The target is a DUF7738 domain-containing protein from Desulfobacteraceae bacterium 4572_87.

Target sequence: MVHKVGDKQMKSEFSFNTNSRIIFSNSGMKFKDNTIVLPTKASNLIEIFGSQPRILNADKETGNMFYFWDNLGIYAIKDVKSETIVEISIAMNKDENQEEYYPFSMFNGDIQIEEFVFNGKTSLMKLEKTGMFISESILFLEKKLGKYLLDVEIGDEDELLNVGVFQLPL

Starting minibinder sequence: SEERMKANKKRRDVLRGQFEKAYKLNLKALAEWEMLKAAGREEDVDRIAELEAMMAGLEAFMKGILDEIIALKEEDAADS

Computed backbone of the complex, before any changes:
Amino acid sequence: MVHKVGDKQMKSEFSFNTNSRIIFSNSGMKFKDNTIVLPTKASNLIEIFGSQPRILNADKETGNMFYFWDNLGIYAIKDVKSETIVEISIAMNKDENQEEYYPFSMFNGDIQIEEFVFNGKTSLMKLEKTGMFISESILFLEKKLGKYLLDVEIGDEDELLNVGVFQLPL
Amino acid sequence: SEERMKANKKRRDVLRGQFEKAYKLNLKALAEWEMLKAAGREEDVDRIAELEAMMAGLEAFMKGILDEIIALKEEDAADS
């Protein structure tokens, strides 16, 4: 019985009882009853997130296509050369400079990495205190999870803009 | 002034977009570099060098952007 005492017990028990959660692990991204592994086909995400993503054409600089599930606040990047999804991202707060290249609605739920649970209202300081992220700049926090790299983009006011998962070929 | 702070905010927004693009390109380059280094093949030596040069350029570019973002924020703080 791990749920005996105080606020820590309530938070842990609450975390296990919510279904509005995205969980990142070395096994991939869990959304509802689906575990998503990268790379994957866009058709797989269409089955999981919805049949009518908003699709933007390839960016000339990167060769990427963008898929947006605006109602969920989830978006994905397809590498045109490989024709596979190589990144999935969750929008937690509006990115002022990415109007059409960003979901129109923000994800309305929690993100979990290991035992840490957070969302768009969580302070940057709280993430930094976990000690689980590496900062390569003031703009991104990073965490390796097996073959995956997670990045958390930090806004101009230290707000958590989005979290994405990218597969490293290790 | 408020007009200067508003212009600085708009400039920071542009710089942040440029940083994000460079950051993603750098991650893509790093991923390929790690794969090629692990394979250890002689035929990949020139591509590895190309990736290292690309990453060095992107990292210098990103550092310049960060320095400018910080300078703009310091300017706004001094005006308040």

All structures and outcomes described here come from computational predictions assessed at the binding interface, not from measurements.

Step 1 introduces Lys21→His/Glu32→Tyr into the starting design, the initial template, and is predicted to weaken binding greatly. Lys21, in the binder's first helix, forms a salt bridge with target Glu61, whereas the shorter, mostly neutral histidine finds no lasting partner. Position 32 makes no stable contact as either residue. The salt bridge from binder Lys9 to target Asp156 also disappears. Lost charge pairing is a plausible cause, but the two mutations cannot be separated here, and neither is kept.

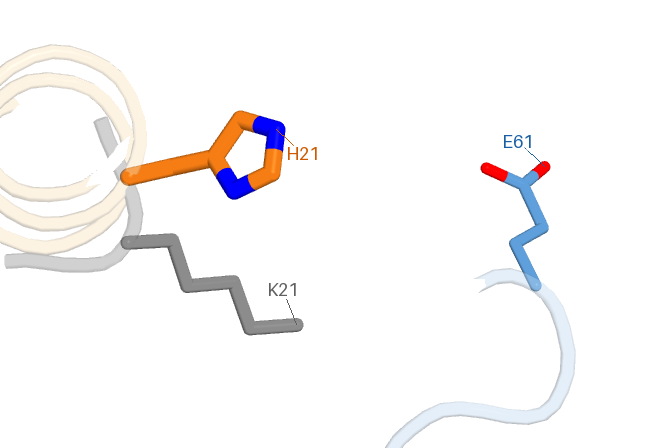
Lys21→His beside target Glu61, with the old side chain in gray, the new one in orange and target residues in blue. Here and below, any dashes link polar atoms that lie close in one sampled model; some don't hold up in repeat predictions, and the text doesn't count them.

Step 2, Glu20→Ile/Ile70→Met, comes out far behind in the prediction. Binder Glu20 hydrogen-bonds to target Gln98 but lies close to the like charges of Asp95 and Glu153. Isoleucine gives up that bond and rests against target Phe140 and Glu153, while position 70, in the second helix, only grazes target Ile138 before and after. Binder Lys24 loses its salt bridge to target Asp151. A hydrophobic group may suit the acidic patch poorly, although Met70 could share the blame. The template is unchanged.

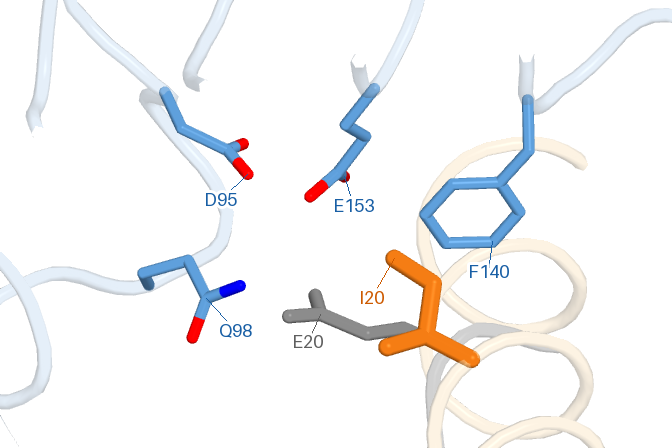
Glu20→Ile with target Asp95, Gln98, Phe140 and Glu153.

In step 3, Lys21→Ala alone is predicted to impair binding. Alanine cannot replace the salt bridge to target Glu61, and more distant contacts also lapse, including the salt bridge between binder Lys73 and target Asp156. Together with step 1, this suggests that a long, positive side chain is useful at position 21, and the lysine stays.

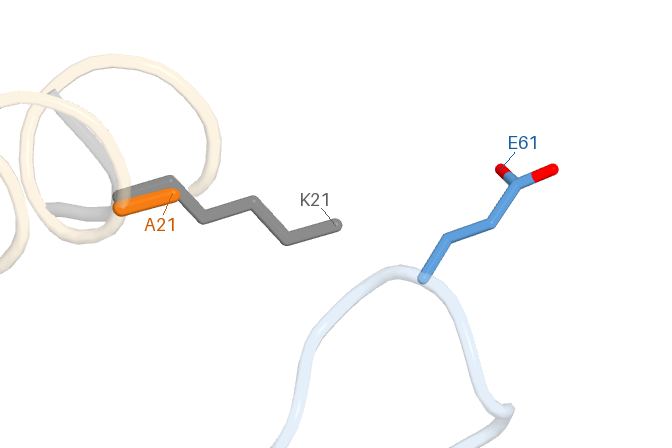
Lys21→Ala beside target Glu61.

Step 4 makes the mutation Leu66→Asp, which is predicted to strengthen binding. Leu66, in the binder's second helix, lies against target Ser137, Ile138 and Leu139. Aspartate keeps only the Ser137 contact, but binder Ile69 and Ile70 now settle against Ile138. A polar residue may let the helix sit more favorably along this stretch, leaving hydrophobic contact to its neighbors. This variant becomes the template.

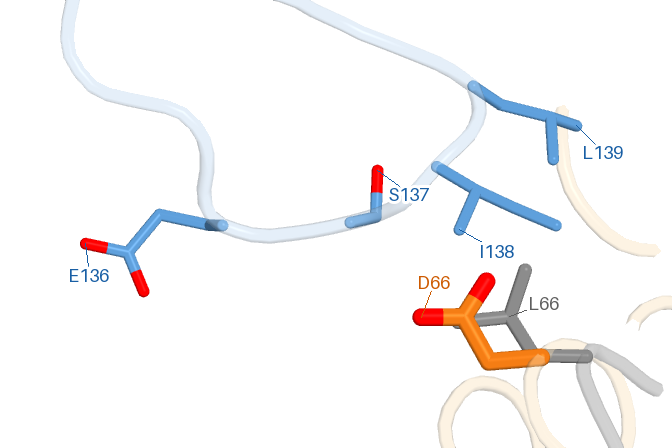
Leu66→Asp with target Glu136, Ser137, Ile138 and Leu139.

With Phe19→His/Glu34→Leu, step 5 comes out ahead in the prediction. Binder His19 preserves the phenylalanine's contacts with target Leu139 and Phe140 and adds a hydrogen bond to Ser137. Farther along the first helix, Glu34 only brushes target Pro169 and Leu170, whereas leucine nestles against Leu168 and Pro169. Both changes make chemical sense, one offering a polar ring to a hydroxyl group and the other matching a nonpolar surface. Their separate contributions are unknown, and both are carried forward.

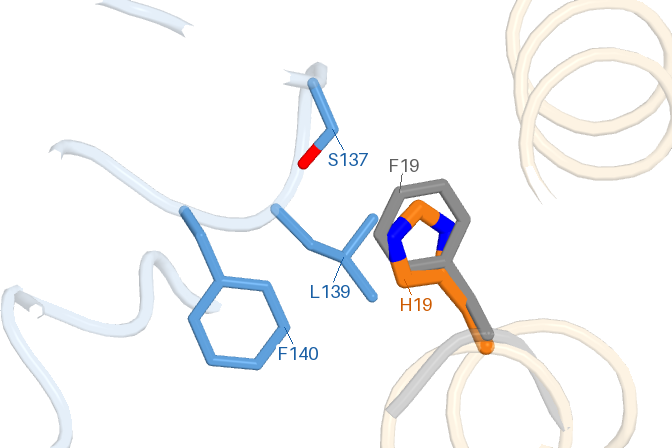
Phe19→His with target Ser137, Leu139 and Phe140.

Step 6, Asp13→Ser, leaves predicted binding essentially unchanged. Binder Asp13 rests against target Asn97, and serine forms a hydrogen bond to the same residue. Exchanging one small polar contact for another appears to gain little, so the template retains aspartate.

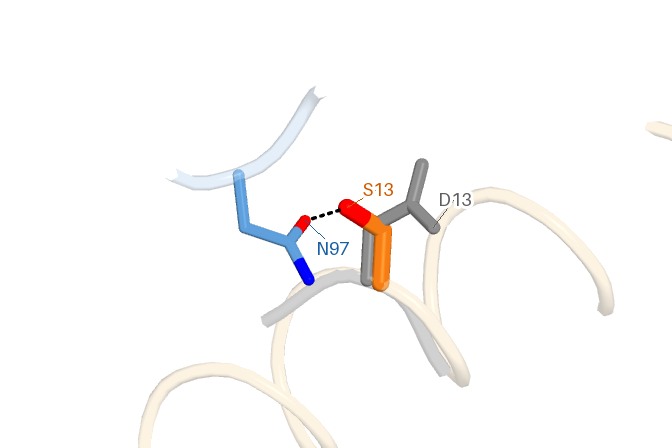
Asp13→Ser beside target Asn97.

In step 7, Arg12→Pro/Asp13→Asn is predicted to impair binding severely. Binder Asn13 stays in touch with target Asn97 through a backbone hydrogen bond, but Pro12 abolishes the arginine's salt bridge to target Asp156. Binder Lys73 also releases Asp156, and a new salt bridge from binder Arg16 to that residue evidently does not compensate. Proline tends to disrupt helices and position 13 tolerates serine, so Pro12 is the likelier cause, though it is not tested alone. Both mutations are discarded.

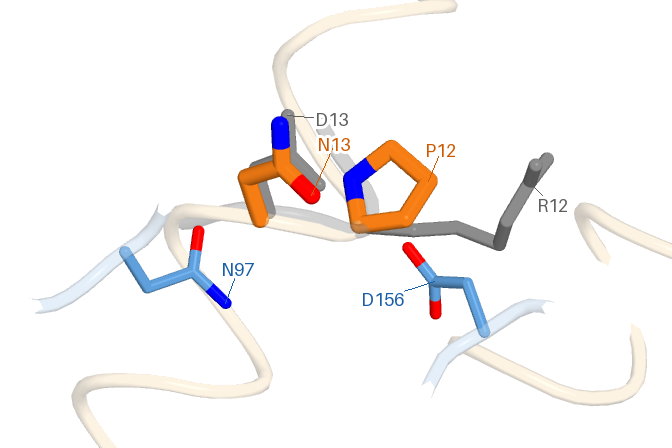
Arg12→Pro/Asp13→Asn with target Asn97 and Asp156.

Step 8 tests Arg16→Gln, and the variant falls far behind the template in the prediction. Binder Arg16 stretches across target Leu139, Gly155 and Asp156 and hydrogen-bonds to the backbone of Ile154. With glutamine, the binder can no longer be placed reliably on the target, so there are no new contacts to interpret. Glutamine may cover this partly nonpolar site less well, and arginine is retained.

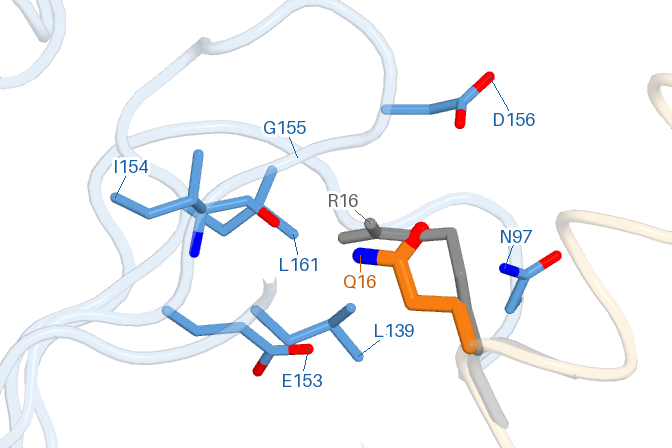
Arg16→Gln, superposed on the template's pose, with target Leu139, Ile154, Gly155 and Asp156 among the surrounding residues.

For step 9, Lys24→His, the prediction shows no appreciable change in binding. Binder Lys24 forms salt bridges with target Glu87 and Asp151, while histidine keeps only a hydrogen bond to Glu87. A polar partner for Glu87 may therefore be enough here, even without a full positive charge. The template keeps lysine.

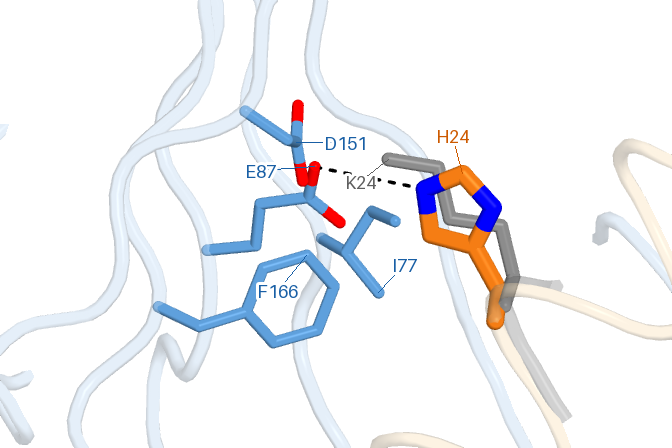
Lys24→His with target Ile77, Glu87, Asp151 and Phe166.

Step 10, Lys73→Glu, is predicted to weaken binding sharply. From the binder's second helix, Lys73 holds target Asp156 by both a salt bridge and a hydrogen bond to its backbone. The glutamate variant yields no trustworthy binding geometry. Reversing the charge probably turns attraction into repulsion while also removing the hydrogen-bond donor, and the mutation is dropped.

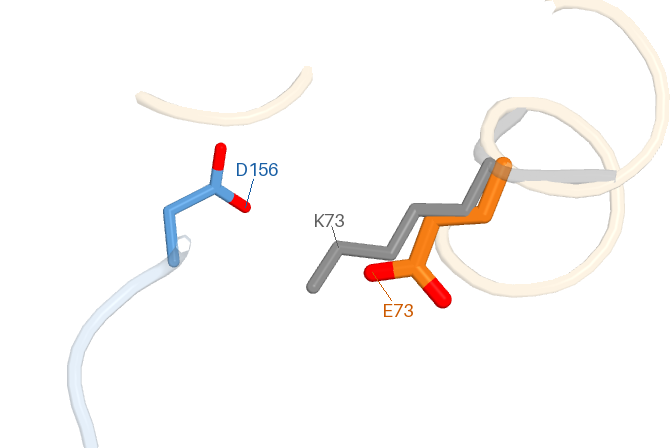
Lys73→Glu, superposed on the template's pose, beside target Asp156.

In step 11, Met35→Arg comes out about level with the template in the prediction. Both binder side chains lean against target Pro169. The aliphatic part of arginine can presumably stand in for methionine, while its charge finds no target partner. Methionine remains.

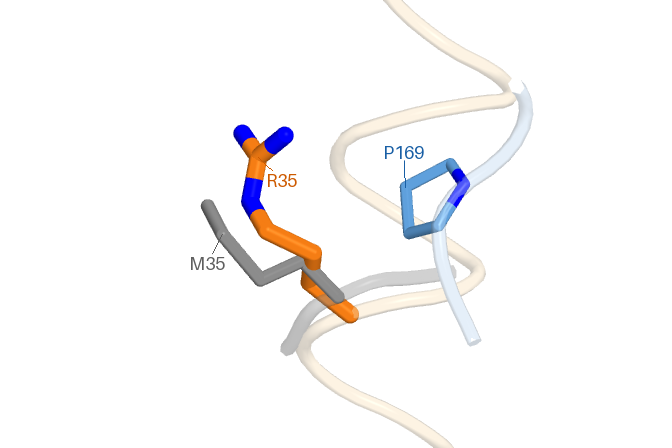
Met35→Arg beside target Pro169.

Step 12 introduces Glu20→Arg and is predicted to improve binding. Where the binder's glutamate faces the negative charges of target Asp95 and Glu153, arginine forms salt bridges with both and still touches Gln98. Binder Leu34 slips away from target Pro169, yet the net effect is favorable. Converting repulsion into attraction is the likely explanation, and it is something the isoleucine of step 2 could not do. Arg20 joins the template.

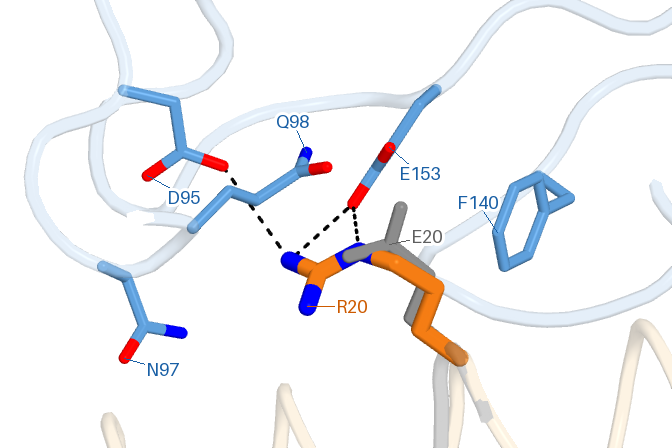
Glu20→Arg with target Asp95, Asn97, Gln98, Phe140 and Glu153.

Step 13, Arg16→Ile, has little effect on predicted binding. Isoleucine keeps contact with target Leu139 and Asp156 but loses the Gly155 contact and the hydrogen bond to the Ile154 backbone, while binder Lys9 gains a salt bridge to Asp156. Neither arginine's charge nor its hydrogen bond is thus indispensable in this template. The contrast with glutamine suggests that nonpolar contact matters, although Arg20, absent in step 8, may also cushion the change. Arg16 is kept.

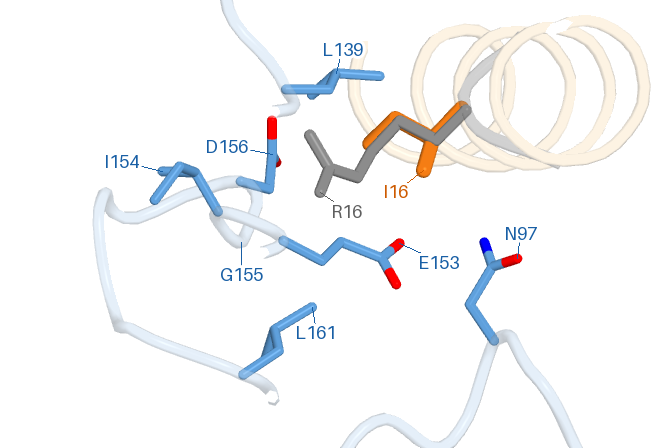
Arg16→Ile with target Leu139, Ile154, Gly155 and Asp156 among the surrounding residues.

At step 14, Asp66→Asn is predicted neither to strengthen nor to weaken binding noticeably. In the current template, binder Asp66 touches target Ile138 and hydrogen-bonds to its backbone. Asparagine does the same and also contacts target Ser137. The negative charge therefore seems unnecessary for the gain predicted in step 4. The template is unchanged.

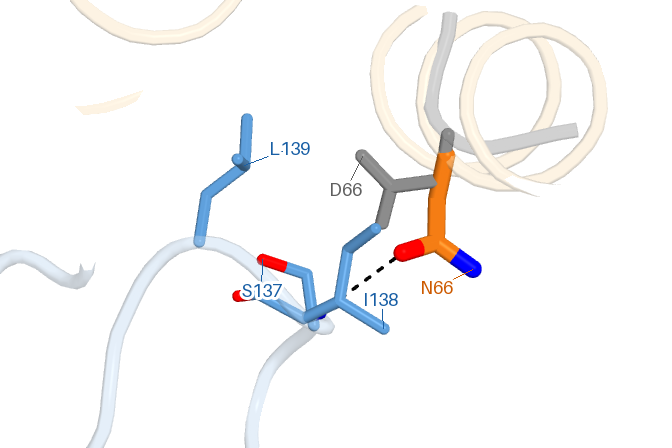
Asp66→Asn with target Ser137, Ile138 and Leu139.

Step 15, Asp66→Gln, comes out roughly even in the prediction. Although longer, glutamine also hydrogen-bonds to the backbone of target Ile138 and lies against Ser137 and Ile138, so the site appears to accept several polar groups. Binder Lys21 loses its salt bridge to target Glu61 with no net penalty, a caution against attributing steps 1 and 3 to that bridge alone. Aspartate stays.

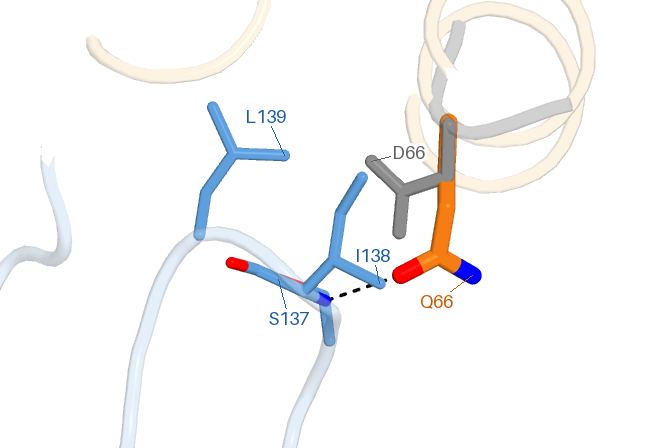
Asp66→Gln with target Ser137, Ile138 and Leu139.

In step 16, Tyr23→Ala/Lys73→Glu is predicted to impair binding drastically. Tyr23, in the binder's first helix, lies across target Phe140, Glu142 and Asp151 and hydrogen-bonds to Glu142, roles that alanine is too small to fill. Glu73 again removes the lysine that grips target Asp156, and no dependable arrangement of the complex emerges. Because Lys73→Glu alone has a similar effect in step 10, the cost of losing Tyr23 cannot be determined. Neither mutation is kept.

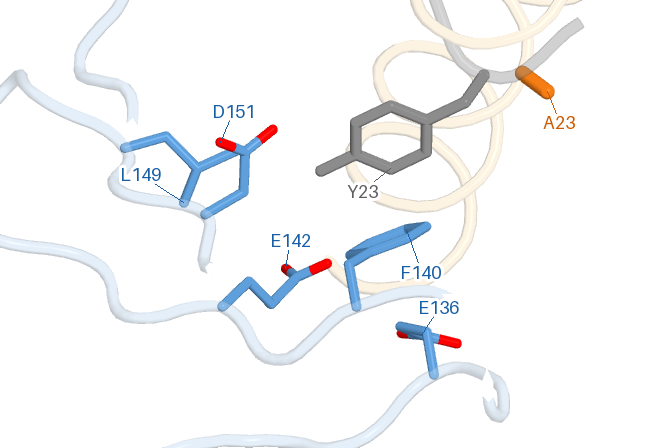
Tyr23→Ala with target Glu136, Phe140, Glu142, Leu149 and Asp151.

The best design overall is the template from step 12, which carries Phe19→His/Glu20→Arg/Glu34→Leu/Leu66→Asp. It comes out far ahead of the starting design in the prediction, and its interface is modelled with confidence.

Final sequence: SEERMKANKKRRDVLRGQHRKAYKLNLKALAEWLMLKAAGREEDVDRIAELEAMMAGLEAFMKGIDDEIIALKEEDAADS

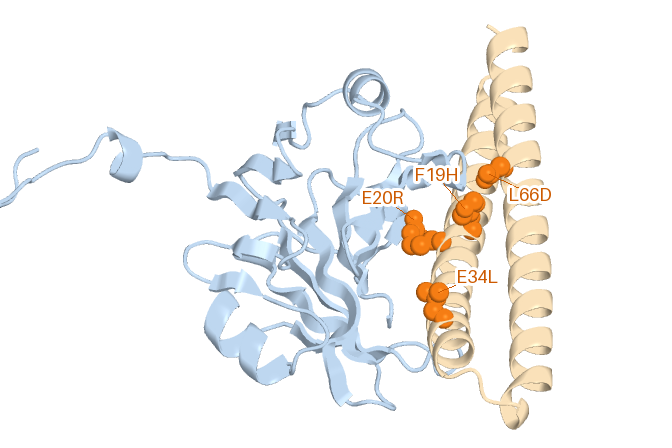
The final complex, with the target in pale blue, the binder in pale orange and side chains that differ from the starting design as orange spheres.

For this target, the predictions favor a binder that meets acidic residues with long, positive side chains. The clearest cases are Lys73 at target Asp156, Arg20 between target Asp95 and Glu153, and Lys21 near target Glu61. Binder Arg12 also pairs with Asp156, and the untested Lys28 with target Asp79. Position 24, facing target Glu87, accepts either lysine or histidine.

Between these charges, the predictions favor side chains that cover the target's nonpolar patches. Binder position 16 accommodates arginine or isoleucine against target Leu139, and the rings of His19 and Tyr23 lie on target Phe140. Binder Leu27, Leu30, Ala31 and Leu34 cover the surface formed by target Phe166, Leu168 and Pro169. His19 and Leu34 are supported only as a pair, and the hydrogen bond from His19 to target Ser137 is absent from the final model. At binder position 66, aspartate, asparagine and glutamine fare about equally, each bonding to the backbone of target Ile138, which binder Ile69 and Ile70 contact in the final design. Positions 13 and 35 tolerate serine and arginine, respectively.

The predictions argue against acidic residues at binder positions 20 and 73, glutamine at 16, alanine at 21 and leucine at 66. Proline at 12, isoleucine at 20 and histidine at 21 are also suspect, although each appears only alongside another mutation.